Student: What surface does the binder cover on this target, an RWD domain-containing protein from Spirochaetales?

The target sequence is: MKVVELQNIMREEGHIFYLRKYTCDAVLELPTSECTVKISFSIETSPFGQKKIEVIFPQQINYPLLPVKKALIEFILKEEEEGRLPC

The starting design, a 75-residue minibinder, is: SQEEIEKLKRLRREYIRHLNRYRRMLQQAIEMLRAGEEDAEYLKKVIRNAIRMILEIFMEIVRIERMIIEAEAQN

In silico complex, binder last:
Amino acid sequence: MKVVELQNIMREEGHIFYLRKYTCDAVLELPTSECTVKISFSIETSPFGQKKIEVIFPQQINYPLLPVKKALIEFILKEEEEGRLPC
Amino acid sequence: SQEEIEKLKRLRREYIRHLNRYRRMLQQAIEMLRAGEEDAEYLKKVIRNAIRMILEIFMEIVRIERMIIEAEAQN
């Protein structure tokens, strides 16, 4: 299982630069098919510089969620570090 | 509107929770510096970051409180 990309990334309303909230469509490559799921996620940067990412699935998907959340967190961290998320 | 007021109050509560957590992190960093647990220059940077973040979120809380007061006065 692999995260292919995040589409239609929109930043939710908020004014704090170290706590950002987003919605998007996550494109996932499953063993037998590709699926697109709506997600919400947040990125918080602590005073120690650590990034904390929370991922929420508003709708149920037909795949174990723990591996998907873990893969999404890793993907989102990479996008954030490379500056590809809207500010 | 009453919906907008409730949205602002929820945001204020969220920001207050984050403010309190950052204050605890600031205290932790100070205690770590006293104890010599990490590199002192790193901890001084963490402390400066925490202070800046606390001040910025506090200013946002004040701004939100003014917005709530103004919105309530119009209702």

Tutor: The site takes in the target's loop from G14 to Y18, a second loop at P47 and F48, and strands carrying L19, K21, E44 to S46, Q50, K52 and E54. Every structure and binding effect here is computed, so however plausible, none is a measurement.

Student: Each step mutates the binder and is compared with the working design, the best so far. What does Y42F in helix 2 do?

Tutor: It ranks about the same and is not kept. It removes only a hydroxyl, and neither version has a reliable placement on the target, so there are no contacts to compare.

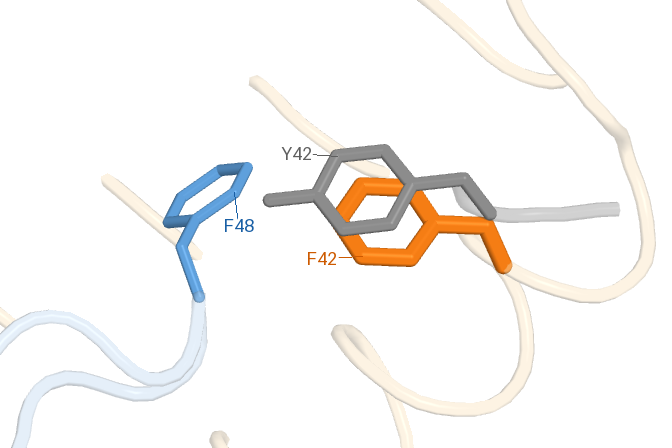
Y42F near target F48, with the old side chain gray, the new one orange and target residues blue. These views use one predicted model apiece and draw its polar contacts as dashes; the text counts only contacts that most of the models share.

Student: And E56A, in the same helix?

Tutor: Predicted binding is essentially unchanged. Trading the acid for a methyl group leaves the binder's placement uncertain, and E56 stays.

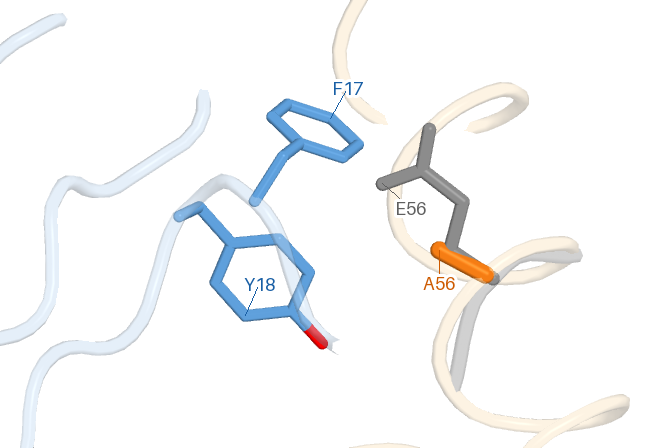
E56A near target F17 and Y18, with the old binder superimposed on the new pose.

Student: What about E14Q/E56Q, one in each helix?

Tutor: The ranking holds roughly level. Two acids become neutral amides of similar size, but no dependable interface appears, and neither is adopted.

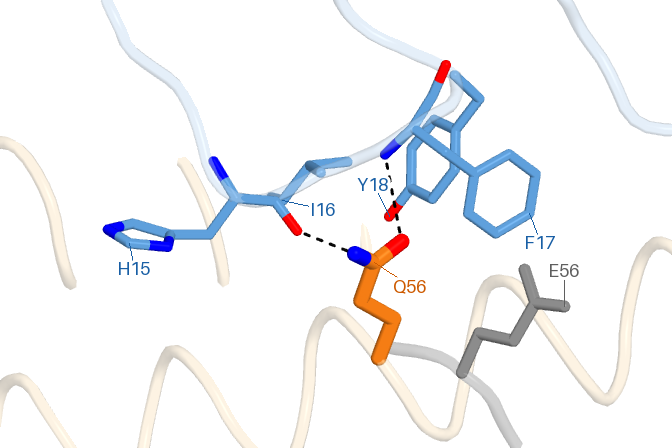
E56Q beside target H15, I16, F17 and Y18.

Student: What comes of L26Y in helix 1?

Tutor: It is expected to bind about as well as the start. The aromatic ring brings no clear docking arrangement, so the leucine remains.

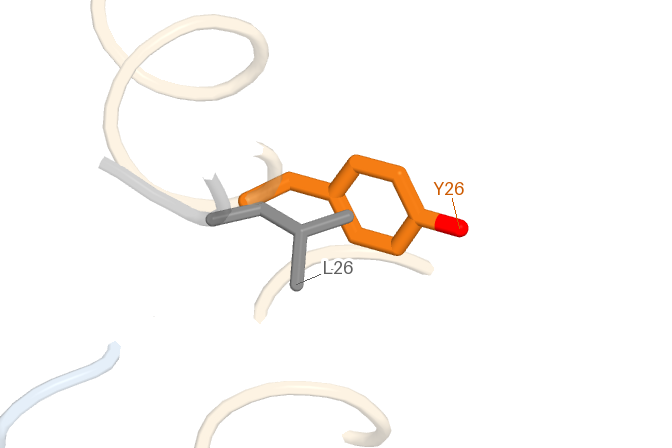
L26Y, with no target residue near enough to be drawn.

Student: How does Y15E/Y42F fare?

Tutor: It is predicted to impair binding. Since Y42F alone is neutral, suspicion falls on the acid replacing a ring in helix 1, though there are no trustworthy contacts to show why.

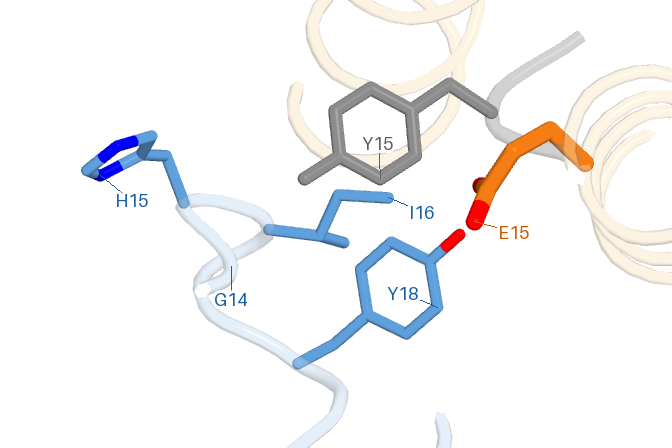
Y15E near target G14, H15, I16 and Y18.

Student: And E14K/R63L?

Tutor: That pair ranks lower. It reverses a charge in helix 1 and removes one in helix 2. With the pose still unsettled, I cannot say which matters.

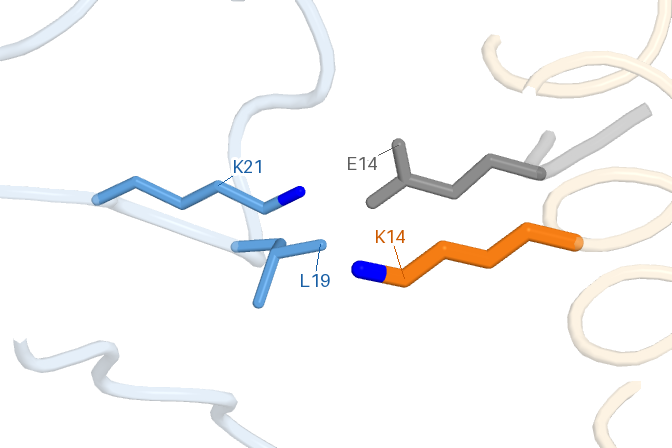
E14K near target L19 and K21.

Student: What happens with M25H/A50S?

Tutor: The variant is expected to be a weaker binder. One nonpolar side chain in each helix becomes more polar, but no reliable pose explains the loss. The starting sequence is still the working design.

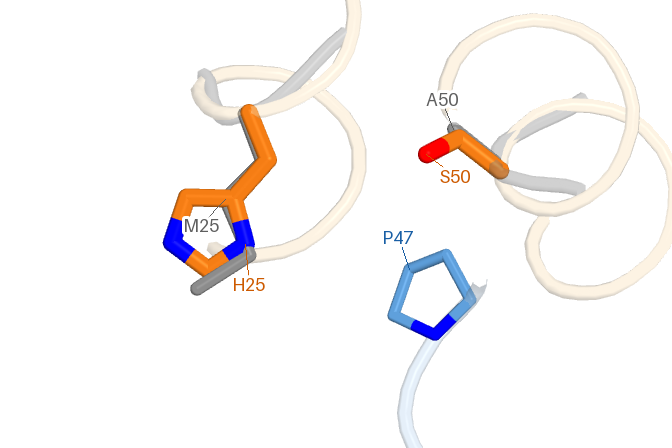
M25H/A50S near target P47, with the old binder overlaid on the new pose.

Student: What about I57N in helix 2?

Tutor: It is predicted to stabilize the complex and becomes the working design. The binder now has a well-defined placement, with its N57 hydrogen-bonded to target Y18. Isoleucine cannot make that bond, so the small amide may help fix the helix against this loop.

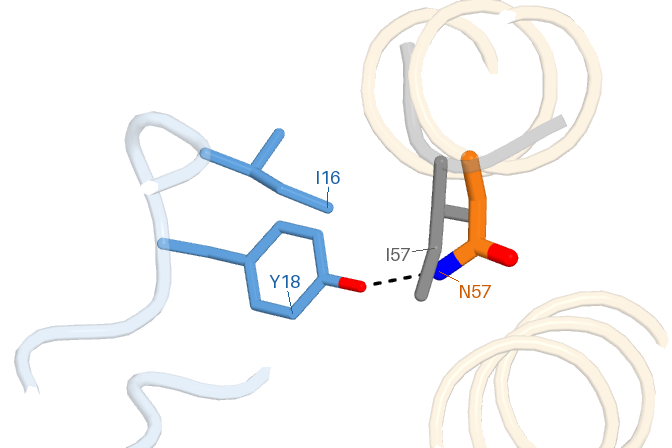
I57N beside target I16 and Y18, with the old binder superimposed on the new pose.

Student: What does H18I do in helix 1?

Tutor: It ranks lower, and the pose becomes uncertain again. Binder H18 hydrogen-bonds to target Y18 and rests against Y18, L19 and E44. Isoleucine offers neither a flat ring nor polar atoms, and this partly polar spot probably suits both.

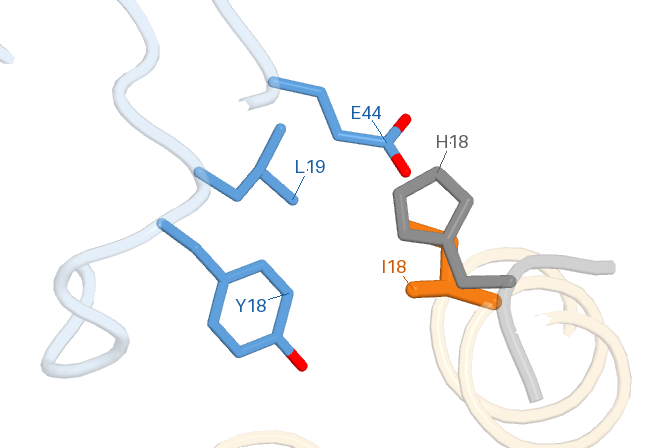
H18I among target Y18, L19 and E44.

Student: And N57R?

Tutor: It is predicted to destabilize the complex severely. The asparagine's bond to target Y18 goes, along with any dependable pose. Arginine can donate hydrogen bonds too, but is probably too long for this space.

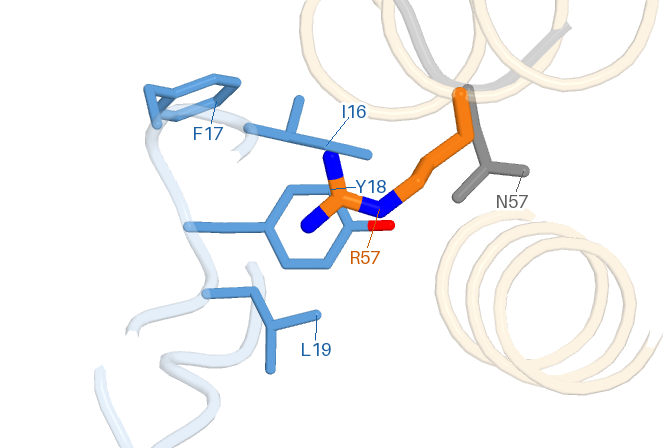
N57R near target I16, F17, Y18 and L19, with the variant overlaid on the earlier pose.

Student: How about H18K/M25W, both in helix 1?

Tutor: Predicted binding is impaired, and the placement is no longer clear. Lysine replaces the histidine ring at target Y18, while a bulky tryptophan replaces the methionine lying against target P47 and F48. Either could be responsible.

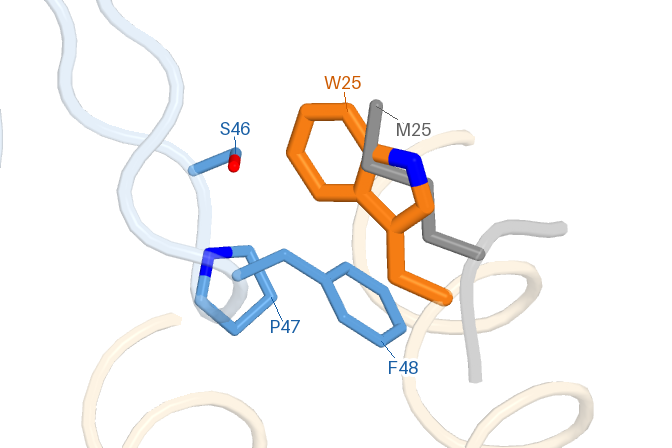
M25W beside target S46, P47 and F48.

Student: What is the result of Y15W/R21H?

Tutor: It ranks far lower, with no reliable pose. In the working design, Y15 touches target I16 and L19, and R21 forms a salt bridge with target E44, despite the like charge of target K52 nearby. Tryptophan may crowd the first site, and the shorter, mostly neutral histidine is a poor substitute at the second. Their effects cannot be separated.

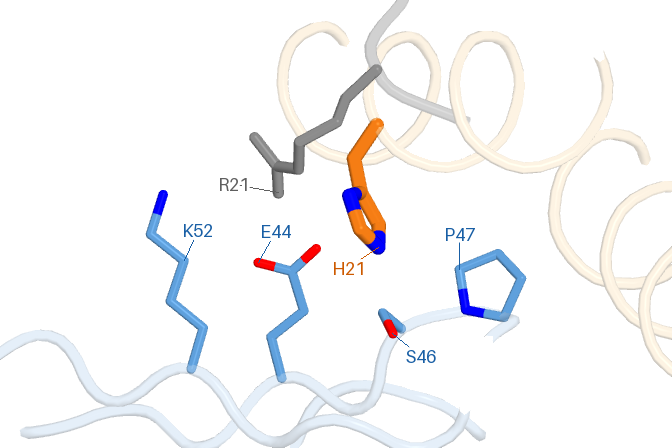
R21H near target E44, S46, P47 and K52, with the variant superimposed on the earlier pose.

Student: And A29G, further along helix 1?

Tutor: The predicted stability of the complex hardly moves, so it is not kept. The alanine only grazes target F48. Glycine gives up that contact while binder Q28 gains one with the same ring, suggesting that the methyl contributes little.

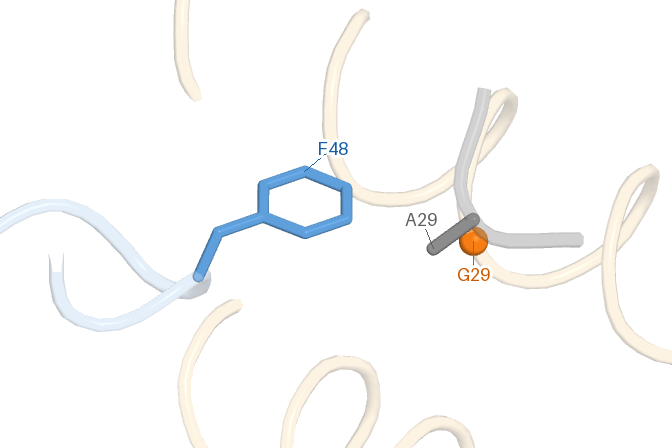
A29G near target F48.

Student: What does H18F/Y42H do?

Tutor: It is expected to be a weaker binder, with an uncertain placement. Phenylalanine keeps a ring at binder position 18 but cannot hydrogen-bond to target Y18. The pair also removes binder Y42, which lies against target F48 and bonds to its backbone. All three replacements of H18 accompany a loss, though only H18I isolates that position.

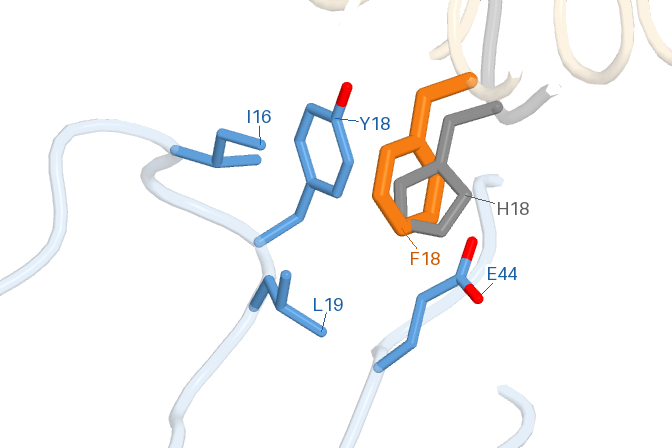
H18F among target I16, Y18, L19 and E44.

Student: What about E56N/V62A in helix 2?

Tutor: This is predicted to improve binding, and both mutations enter the working design. Binder E56 simply leans on target F17, whereas N56 nestles against I16 and F17 and hydrogen-bonds to the backbone of H15 and F17. Binder H18 stops packing against target E44.

Position 62 makes no lasting target contact with either residue. That points to N56, whose short amide suits exposed backbone, but no step isolates it. The earlier alanine and glutamine at 56 bring no gain, although they precede I57N.

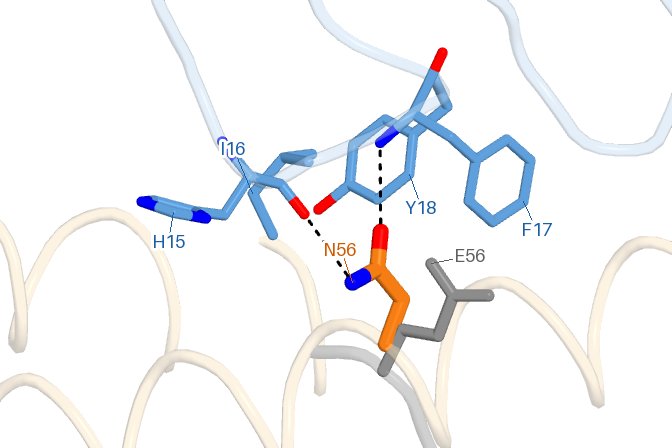
E56N beside target H15, I16, F17 and Y18.

Student: How does N57H compare?

Tutor: It ranks much lower. The binder loses its defined pose and the asparagine's bond to target Y18. With isoleucine, arginine and histidine all behind asparagine, I infer that this position needs both small size and well-placed polar atoms.

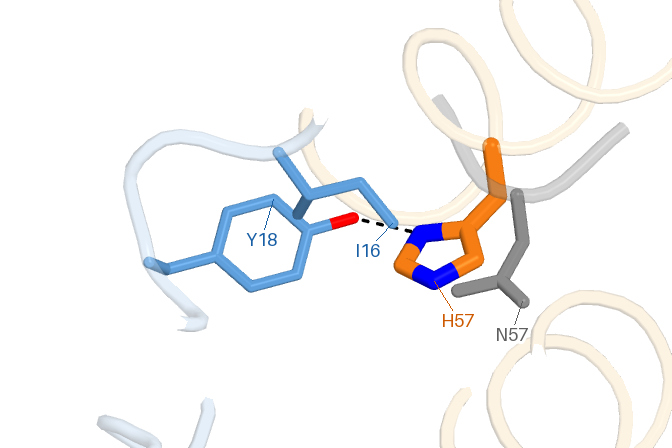
N57H beside target I16 and Y18.

Student: And Y22V/M25F in helix 1?

Tutor: The pair is predicted to stabilize the complex greatly and is carried forward. Binder Y22 touches target Y18 and P47 and hydrogen-bonds to E44, while V22 keeps only the Y18 contact. Binder F25 retains the methionine's contacts with target P47 and F48 and adds S46.

Elsewhere, binder R17 gains a salt bridge to target E54. Binder H18 switches its hydrogen bond from target Y18 to E44 and packs against E44 again, while binder Y42 loses its backbone bond to target F48.

Student: Why would a smaller residue help?

Tutor: Valine may free space for H18 and for the new phenyl ring, which suits proline and aromatic neighbors. Histidine and tryptophan at 25 appear in lower-ranked pairs, so not every ring need work there. The credit belongs to the two mutations together.

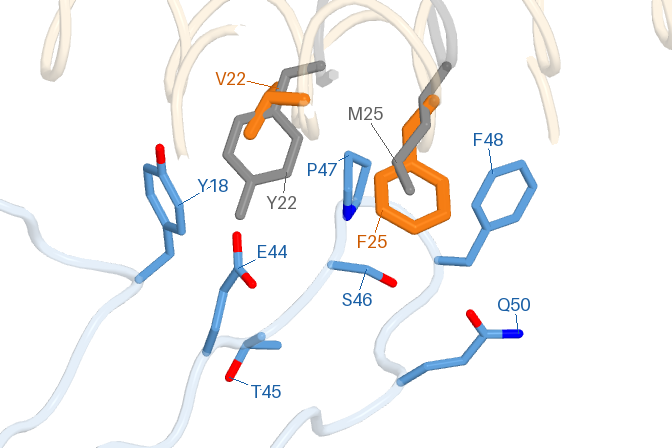
Y22V/M25F near target Y18, E44, S46, P47 and F48.

Student: What happens with Y42E/E60K?

Tutor: Binding is predicted to be badly impaired, and the pose is no longer dependable. An acid replaces the binder ring lying on target F48, and a positive charge replaces the glutamate against target H15 and I16. Lost aromatic packing, the charge reversal or both could explain it.

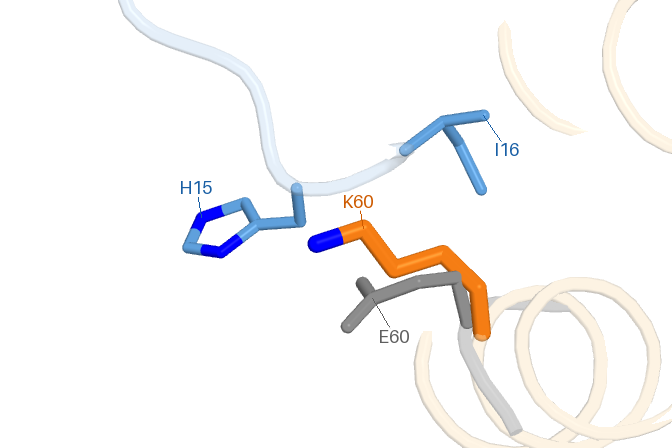
E60K near target H15 and I16, with the variant overlaid on the earlier pose.

Student: And Y15L?

Tutor: It is expected to be a stronger binder and is kept. The tyrosine by now touches only target I16, while leucine reaches both H15 and I16. Binder L11 gains contact with target H15, binder H18 with target I16, and binder E60 hydrogen-bonds to target H15. Binder N56 gives up its bond to that residue's backbone.

A compact nonpolar side chain seems to let the loop settle closer. That fits the lower ranks of the pairs with glutamate or tryptophan here.

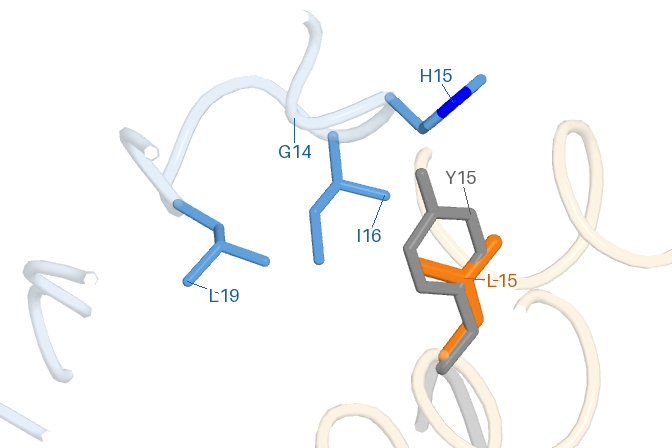
Y15L beside target G14, H15, I16 and L19.

Student: Which design is best overall?

Tutor: The one carrying Y15L/Y22V/M25F/E56N/I57N/V62A. It ranks far higher than the start and has a confidently predicted interface.

Its sequence is: SQEEIEKLKRLRRELIRHLNRVRRFLQQAIEMLRAGEEDAEYLKKVIRNAIRMILNNFMEIARIERMIIEAEAQN

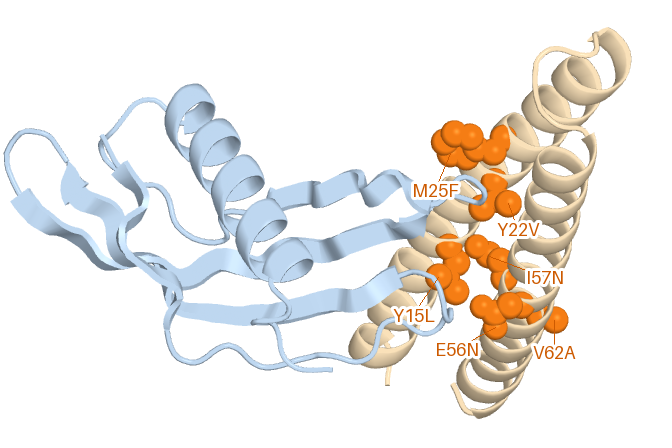
The final complex, with the target pale blue, the binder pale orange and the mutated side chains as orange spheres.

Student: So what does this target want from a binder?

Tutor: At the target's loop from H15 to Y18, the predictions favor short amides and compact nonpolar groups. Binder N57 bonds to target Y18, and N56 to the backbone of F17. Binder L11 and L15 pack against this loop, with V22 on Y18, while binder E60 and R63 hydrogen-bond to target H15.

Around target P47 and F48, they favor mostly hydrophobic cover from binder F25, M32, Y42, V46, A50 and M53, with N49 bonding to the P47 backbone. The strands take polar partners: binder H18 and R21 for target E44, binder R17 for target E54, and binder E14 for target K21. Many of these contacts are never tested singly.

The predictions argue most directly against a bulky or purely nonpolar residue at binder position 57 and against losing the histidine at 18. More tentatively, since the evidence comes from pairs, they disfavor an acid or tryptophan at 15, giving up R21, and changing the charges at 42 and 60.